# Reading a minibinder interface, one substitution at a time

The surface our binder covers is built mainly from strands, with short helical stretches and the target's C-terminal tail beside them. It belongs to a Pandoraea protein annotated as containing a toxin co-regulated pilus biosynthesis protein Q C-terminal domain. The binder is a minibinder of 67 residues.

Target sequence: MTGDTPAHSLSSAEVATSKWEVLQGASLQDGLKRWADAMGYELVWDAPYDFPIRASLVFDGDFVAAVTKLFDAYRDAGRPLQVDIYKEQRLVRVFPQDDVAYE

Starting binder: SMLRILRRIRRAKRLGYRVELIPPDKDSKNPRPAYLIKFTDPKGRSSFVAVSKRTAEEVEKLLKELQ

Co-folded model of the target and the binder:
């Protein structure tokens, strides 16, 4: 069966139901960057630190769900990062959970 | 500070930057989601600054003034 649409021309919802994997040995920023690049999102890493991925993990669902689950898992482990997603602008921002220093 | 941001916007516009205000998603789970200011230089390189709603309101006024 030949695909009659390129992978990128598939609807984002169809691509977004793929499995989302982060691999041990990469950083959290690197793992999220790979996901963002695949979806055409820009990543804004607005934290002064990063964390290693200590175990390979797989998440199901669309991009937003996967990113949410990933950062929920890190917060549950005591790593205080928040994520905001700007769907219309295709942008994801990562920042410290208790960051109150908005300009 | 808010004043530093407003001055940066004026300078950026003089230097030919594109300056855009990005509101948070309407369905954001964050109770105080940031607005973002996107600065794009003439070469197409972008940077972002997170601001409060209060600062974003003043930024919007300035951007309308500057067109």

Every structure and outcome here is a computed prediction, untested by experiment. Each candidate carries substitutions in the binder and is compared with the parent sequence, the best design up to that point.

## K to N at position 29

Would the binder bind better or worse with K to N at position 29? Neither, the prediction is about the same. In this binder loop, lysine has no steady partner, whereas asparagine hydrogen-bonds to the backbone of target V83 and I85 and rests against I85. Its amide suits exposed backbone, and binder D25 also gains a bond to the backbone of target E88. However, binder R32 and S52 lose their hold on the target's tail, Y102 and E103, which may cancel the gain. The parent sequence stays.

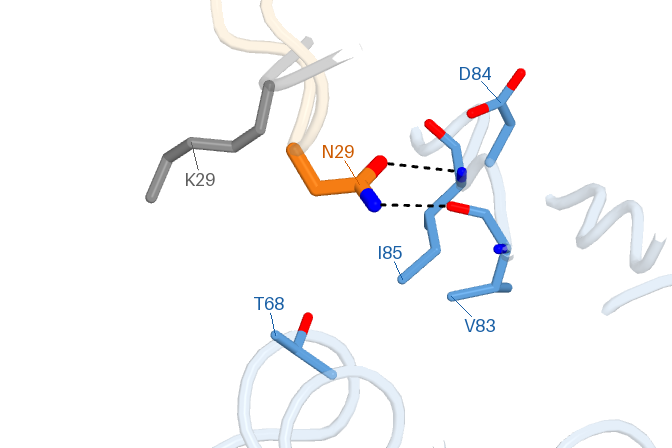
K to N at position 29 near target V83, D84 and I85, with the old side chain gray, the new one orange and target residues blue. Throughout, dashed lines are the polar contacts of just the one model drawn; the text counts only contacts that most of the models share.

## D to G at position 25, K to M at position 38

Does this pair help, hurt or make no difference? It hurts predicted binding badly, leaving no reliable pose. The loop residue D25 lies against target Y86 and K87, forming a salt bridge with K87 and a hydrogen bond to its backbone. Glycine has no side chain for that work. Strand residue K38 only grazes target E42, so losing the aspartate is the likelier cause, though the two are not tested separately.

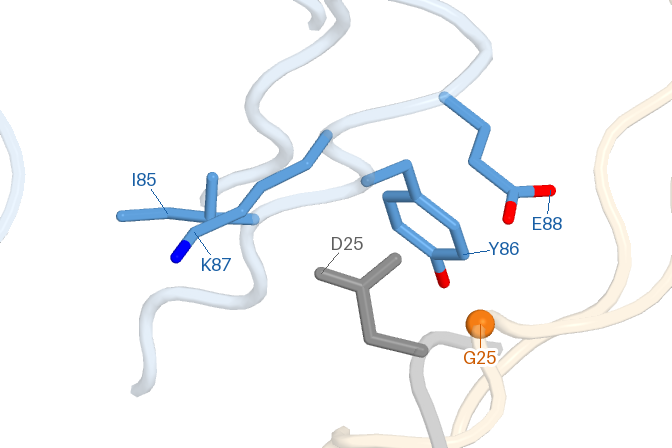
D to G at position 25, with target Y86, K87 and E88.

## D to L at position 25, A to L at position 34

Is binding lost with these two leucines? Yes, predicted binding declines sharply, and the binder cannot be placed with confidence. Leucine at 25 supplies bulk but no charge to meet target K87. At loop position 34, alanine bonds through its backbone to target Y86 and touches Y102, and leucine might crowd that spot. Both candidates lacking D25 fare poorly, although each has a second change.

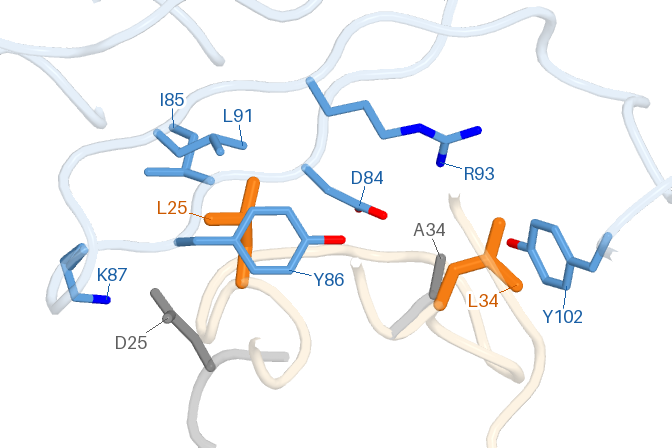
D to L at position 25 and A to L at position 34, overlaid on the parent pose near target Y86, K87 and Y102.

## N to Q at position 30, R to E at position 32, P to F at position 33

Would the binder hold on more tightly or more weakly after these three loop substitutions? Much more weakly, the model suggests, with no dependable complex predicted. Binder N30 hydrogen-bonds to target D84, R32 bonds through its backbone to Y102, and P33 brushes both. The candidate lengthens the amide, puts a negative charge near an acidic surface and adds a large ring. Any of these could unsettle the loop.

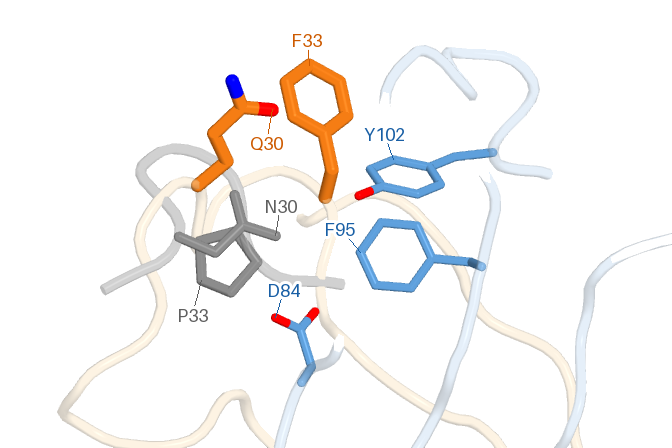
P to F at position 33 and N to Q at position 30, overlaid on the parent pose beside target D84, F95 and Y102.

## I to V at position 5, T to K at position 55

How should we rate these changes to the binder's helices: helpful, harmful or neutral? Neutral, according to the prediction. I5 and T55 both touch target E103, and T55 hydrogen-bonds to its backbone. Neither replacement keeps a steady contact, and binder V51 and S52 also let go of E103. This grip on the target's last residue therefore seems dispensable here. We keep the parent sequence.

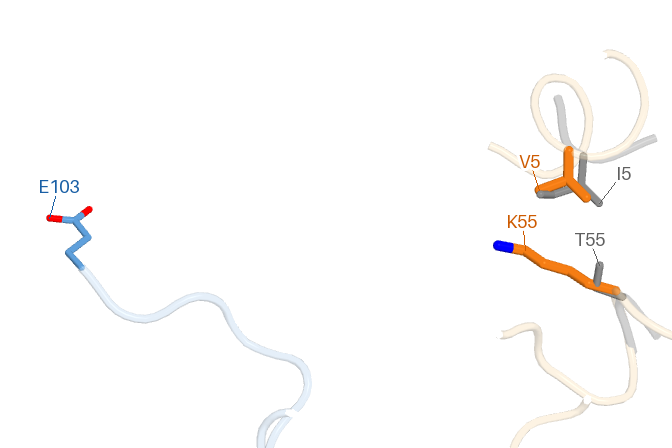
T to K at position 55 and I to V at position 5, around target E103.

## R to Y at position 32, L to A at position 36

Does binding decline with this pair? Yes, steeply in the prediction, which offers no trustworthy pose. L36, on the binder's second strand, rests on target Y86 and L91, and alanine is probably too short to cover that hydrophobic patch. R32 meets target Y102 through its backbone, which tyrosine could in principle do too, but a changed loop shape may also contribute.

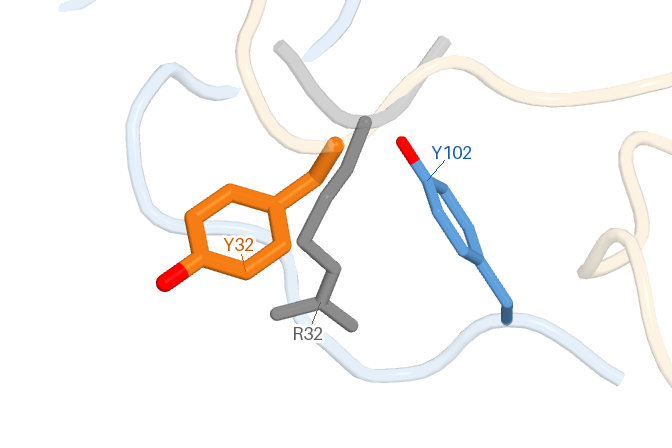
R to Y at position 32, overlaid on the parent pose next to target Y102.

## R to Y at position 4, F to N at position 48

Does the binder fare better or worse after these two substitutions? Far worse in the model, and the docking becomes uncertain. R4, in the first helix, hardly reaches target E103. F48, on the third strand, spreads its ring across target E42, V44 and L91. A small polar asparagine would cover that largely nonpolar patch poorly, making it the stronger suspect.

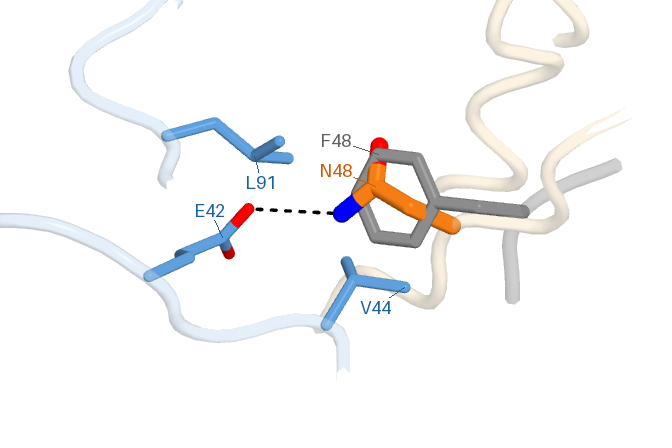
F to N at position 48, facing target E42, V44 and L91.

## S to V at position 52

Does valine here help, hurt or do nothing? It hurts predicted binding, and the pose is no longer secure. Serine sits in the loop after the third strand, touching target Y102 and pairing backbone to backbone with E103. Valine removes the hydroxyl and adds a branched, nonpolar group. This single substitution shows that the side chain matters, though the contacts do not tell us why.

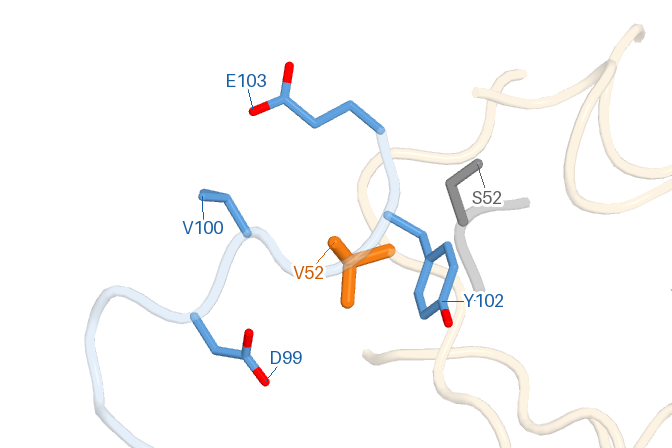
S to V at position 52, among target D99, V100, Y102 and E103.

## S to R at position 46, F to Y at position 48

Is binding lost with these third-strand substitutions? No, it is predicted to improve. Serine scarcely reaches target E42, while the long, positive arginine forms a salt bridge with it. Tyrosine preserves the ring's contacts with target E42, V44 and L91 and adds a hydrogen bond to E42. Both plausibly contribute, outweighing a lost contact between binder V51 and target E103. This candidate becomes the parent sequence.

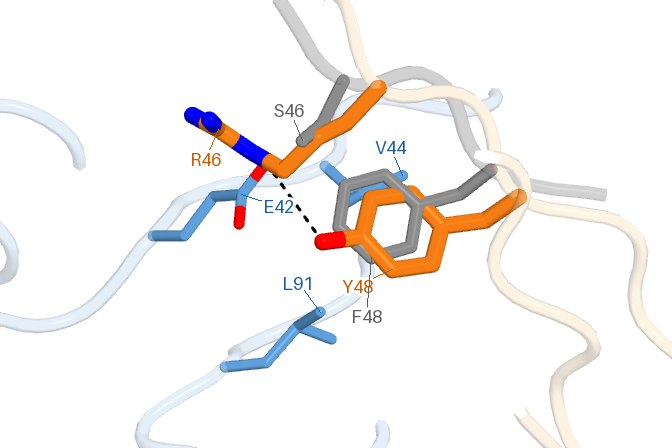
F to Y at position 48 and S to R at position 46, with target E42, V44 and L91.

## A to W at position 34

Would the binder bind better or worse with tryptophan in this loop? Worse, the model suggests. It retains alanine's backbone bond to target Y86 and contact with Y102, and reaches F95 and A101 as well. Yet binder I5, S52 and T55 all lose contacts with target E103. The large ring may displace the tail, although an earlier candidate shed E103 contacts harmlessly, so this explanation is incomplete.

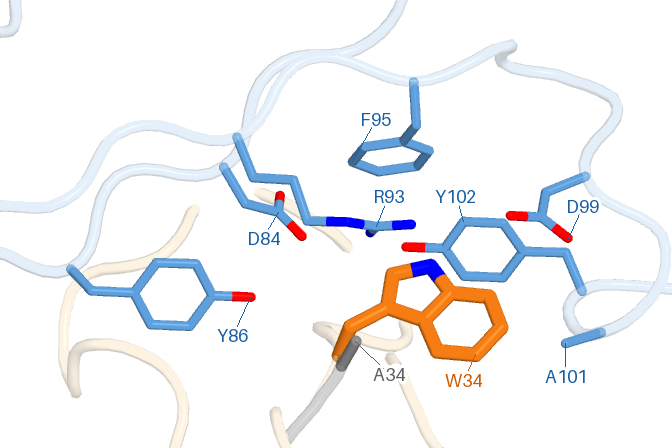
A to W at position 34, near target Y86, F95, A101 and Y102.

## P to L at position 24, D to F at position 27, L to Y at position 36

Are these three helpful, harmful or neutral? Very harmful to predicted binding, and no convincing pose emerges. Binder P24 only skims target Y86 but may stiffen its loop. Phenylalanine at 27 cannot replace the aspartate's salt bridge to target K87, and tyrosine may be too large for the place L36 occupies against target Y86 and L91. We cannot divide the blame.

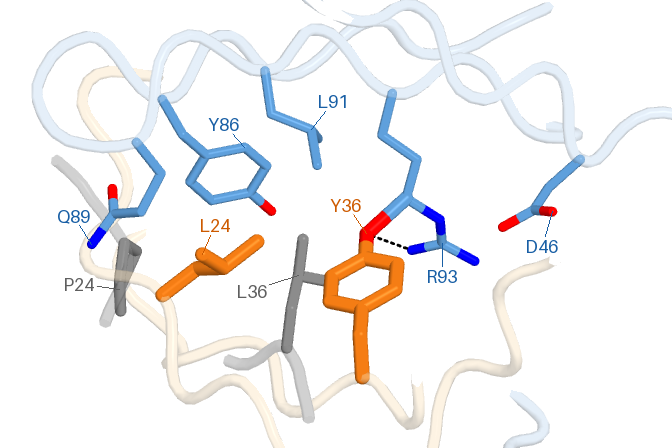
L to Y at position 36 and P to L at position 24, by target Y86, Q89 and L91.

## K to N at position 29, P to A at position 33, K to R at position 38

Do we lose binding with this trio? No, we gain it in the prediction. None of the old residues has a steady partner in the parent sequence. N29 again bonds to the backbone of target V83 and I85, A33 settles against D84, and R38 just reaches Q89. Binder N30 also nestles against D84, and D25 bonds to the backbone of target E88 despite their like charges. Binder I22 loses its contact with target Y86, and binder S52 its bond to target E103.

N29 alone was neutral in the starting design, so perhaps removing the rigid proline lets the loop seat better, but no candidate isolates that effect. All three substitutions enter the parent sequence.

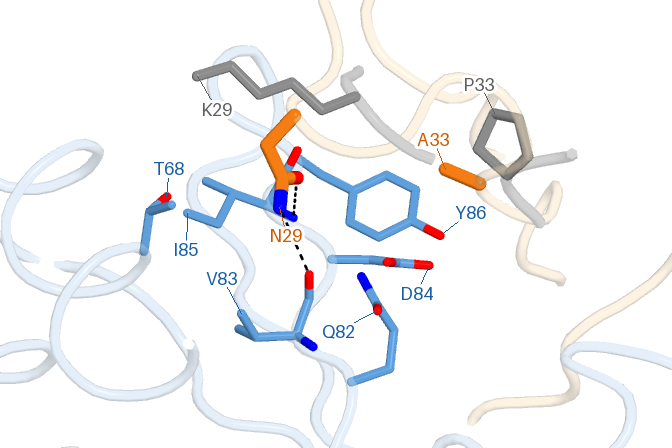
K to N at position 29 and P to A at position 33, along target V83, D84 and I85.

## S to D at position 1, R to Y at position 38, V to I at position 51

Should we expect better or worse binding from these three? Much worse, with no confidently modelled complex. The old residues make only glancing contacts: S1 with target E103, R38 with Q89, and V51 with Y102 and E103. Such contacts do not explain so large a drop. One possibility is that the candidate's reduced positive charge suits this largely acidic surface less well.

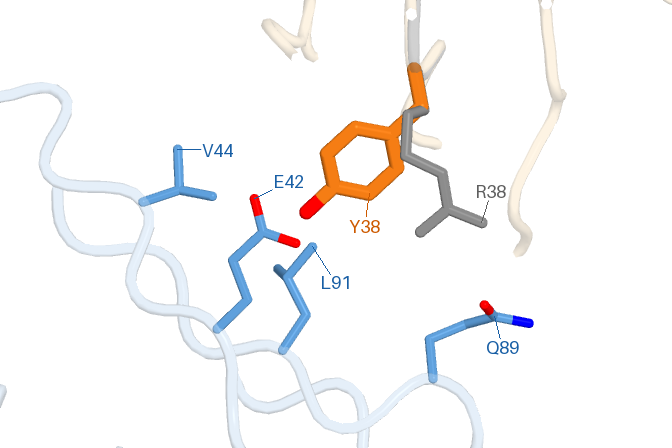
R to Y at position 38, overlaid on the parent pose near target E42, Q89 and L91.

## A to G at position 50, V to E at position 51, S to P at position 52

Does rewriting the end of the third strand help, hurt or change nothing? It hurts, by prediction. Binder A50 and S52 touch target Y102, and A50 pairs with the backbone of E103. Afterwards G50 merely grazes target R93, P52 grazes D98, and E51 loses valine's light touch on the tail. Binder A34 also loses Y102. Glycine's flexibility, glutamate's charge and proline's missing backbone NH could each discourage pairing with this acidic tail.

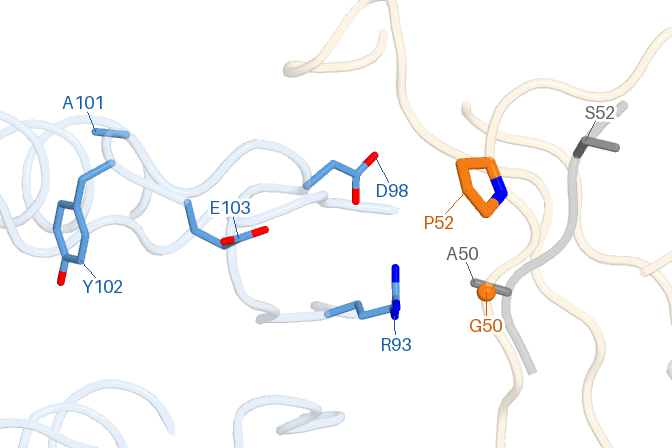
A to G at position 50 and S to P at position 52, with target R93, D98, Y102 and E103.

## A to P at position 33, R to K at position 38, Y to F at position 48

Is binding lost on restoring these starting residues? Yes, predicted binding falls a long way. P33 only brushes target D84 where alanine sat against it, K38 misses Q89, and F48 keeps its packing but cannot hydrogen-bond to E42. Binder N29, though unchanged, loses its hold on target V83 and I85. Its bonds apparently depend on the surrounding sequence, though not simply on avoiding proline, since they formed alongside P33 earlier.

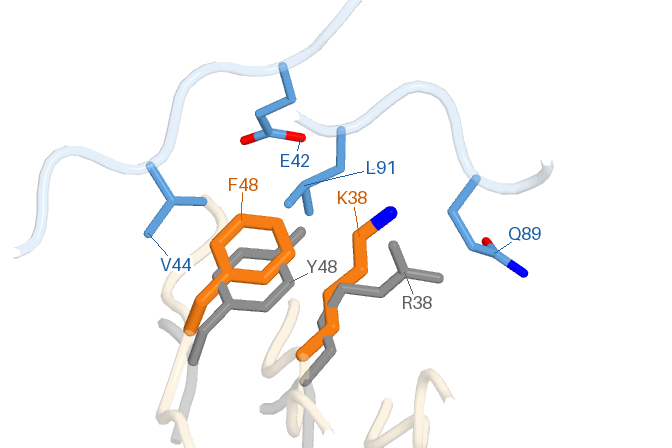
Y to F at position 48 and R to K at position 38, with target E42, V44, Q89 and L91.

## S to T at position 52

Would the binder bind better or worse with threonine here? Better, the model predicts. Where serine simply touches target Y102, threonine pairs with its backbone and rests against A101 and E103. The tail shifts register: binder A50 now bonds to Y102 instead of E103, and binder M2 takes up E103. Y102 also trades its contact with binder A34 for one with V49.

Threonine is branched like valine, which did worse in the starting design, but keeps serine's hydroxyl. That combination may be what suits the site, although the new hydrogen bonds belong to the backbone. The substitution is kept.

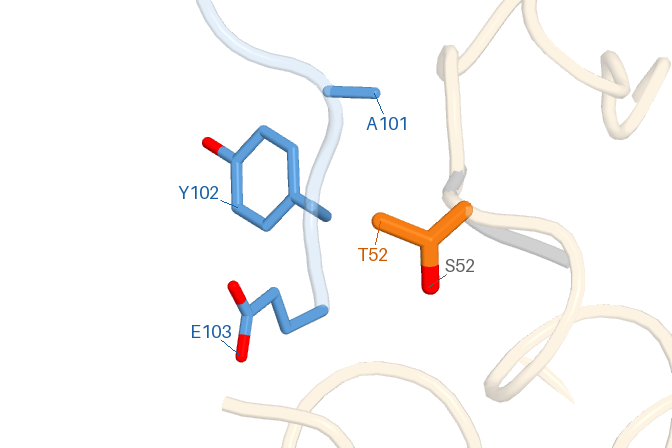
S to T at position 52, against target A101, Y102 and E103.

## The resulting design

This last candidate is the best overall, with a confidently modelled interface and predicted binding far better than at the start. It carries N29, A33, R38, R46, Y48 and T52.

Final binder: SMLRILRRIRRAKRLGYRVELIPPDKDSNNPRAAYLIRFTDPKGRRSYVAVTKRTAEEVEKLLKELQ

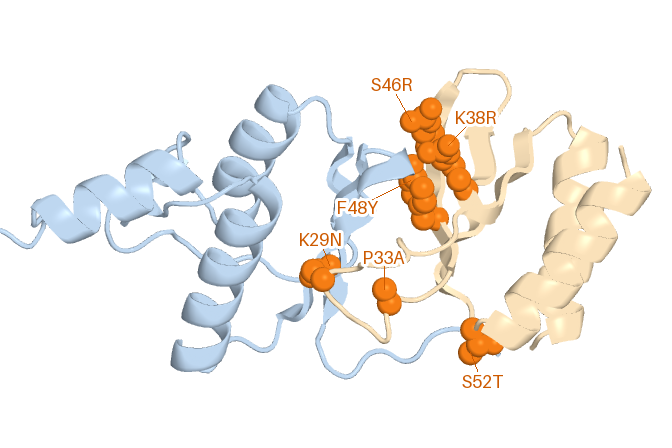
The final complex, with the target pale blue, the binder pale orange and side chains that differ from the start as orange spheres.

## What this target wants

The predictions favor a hydrophobic center with polar partners around it. Binder L36 covers target Y86 and L91, while an aromatic ring at binder position 48 covers V44 and L91. Tyrosine there, together with binder R46, also engages target E42.

In the binder's long loop, they favor aspartates at 25 and 27 for target K87, asparagines at 29 and 30 for the target strand from V83 to I85, and alanines at 33 and 34. Binder R38 hydrogen-bonds to target Q89 in the final model. At the target's tail, they favor backbone pairing with Y102 through binder A50 and a small, hydroxyl-bearing T52.

The clearest things to avoid, each tested alone, are tryptophan at binder position 34 and valine at 52. Combined substitutions also argue against removing the loop's aspartates, resizing L36, losing the ring at 48, or putting glycine, glutamate and proline where the binder meets the tail.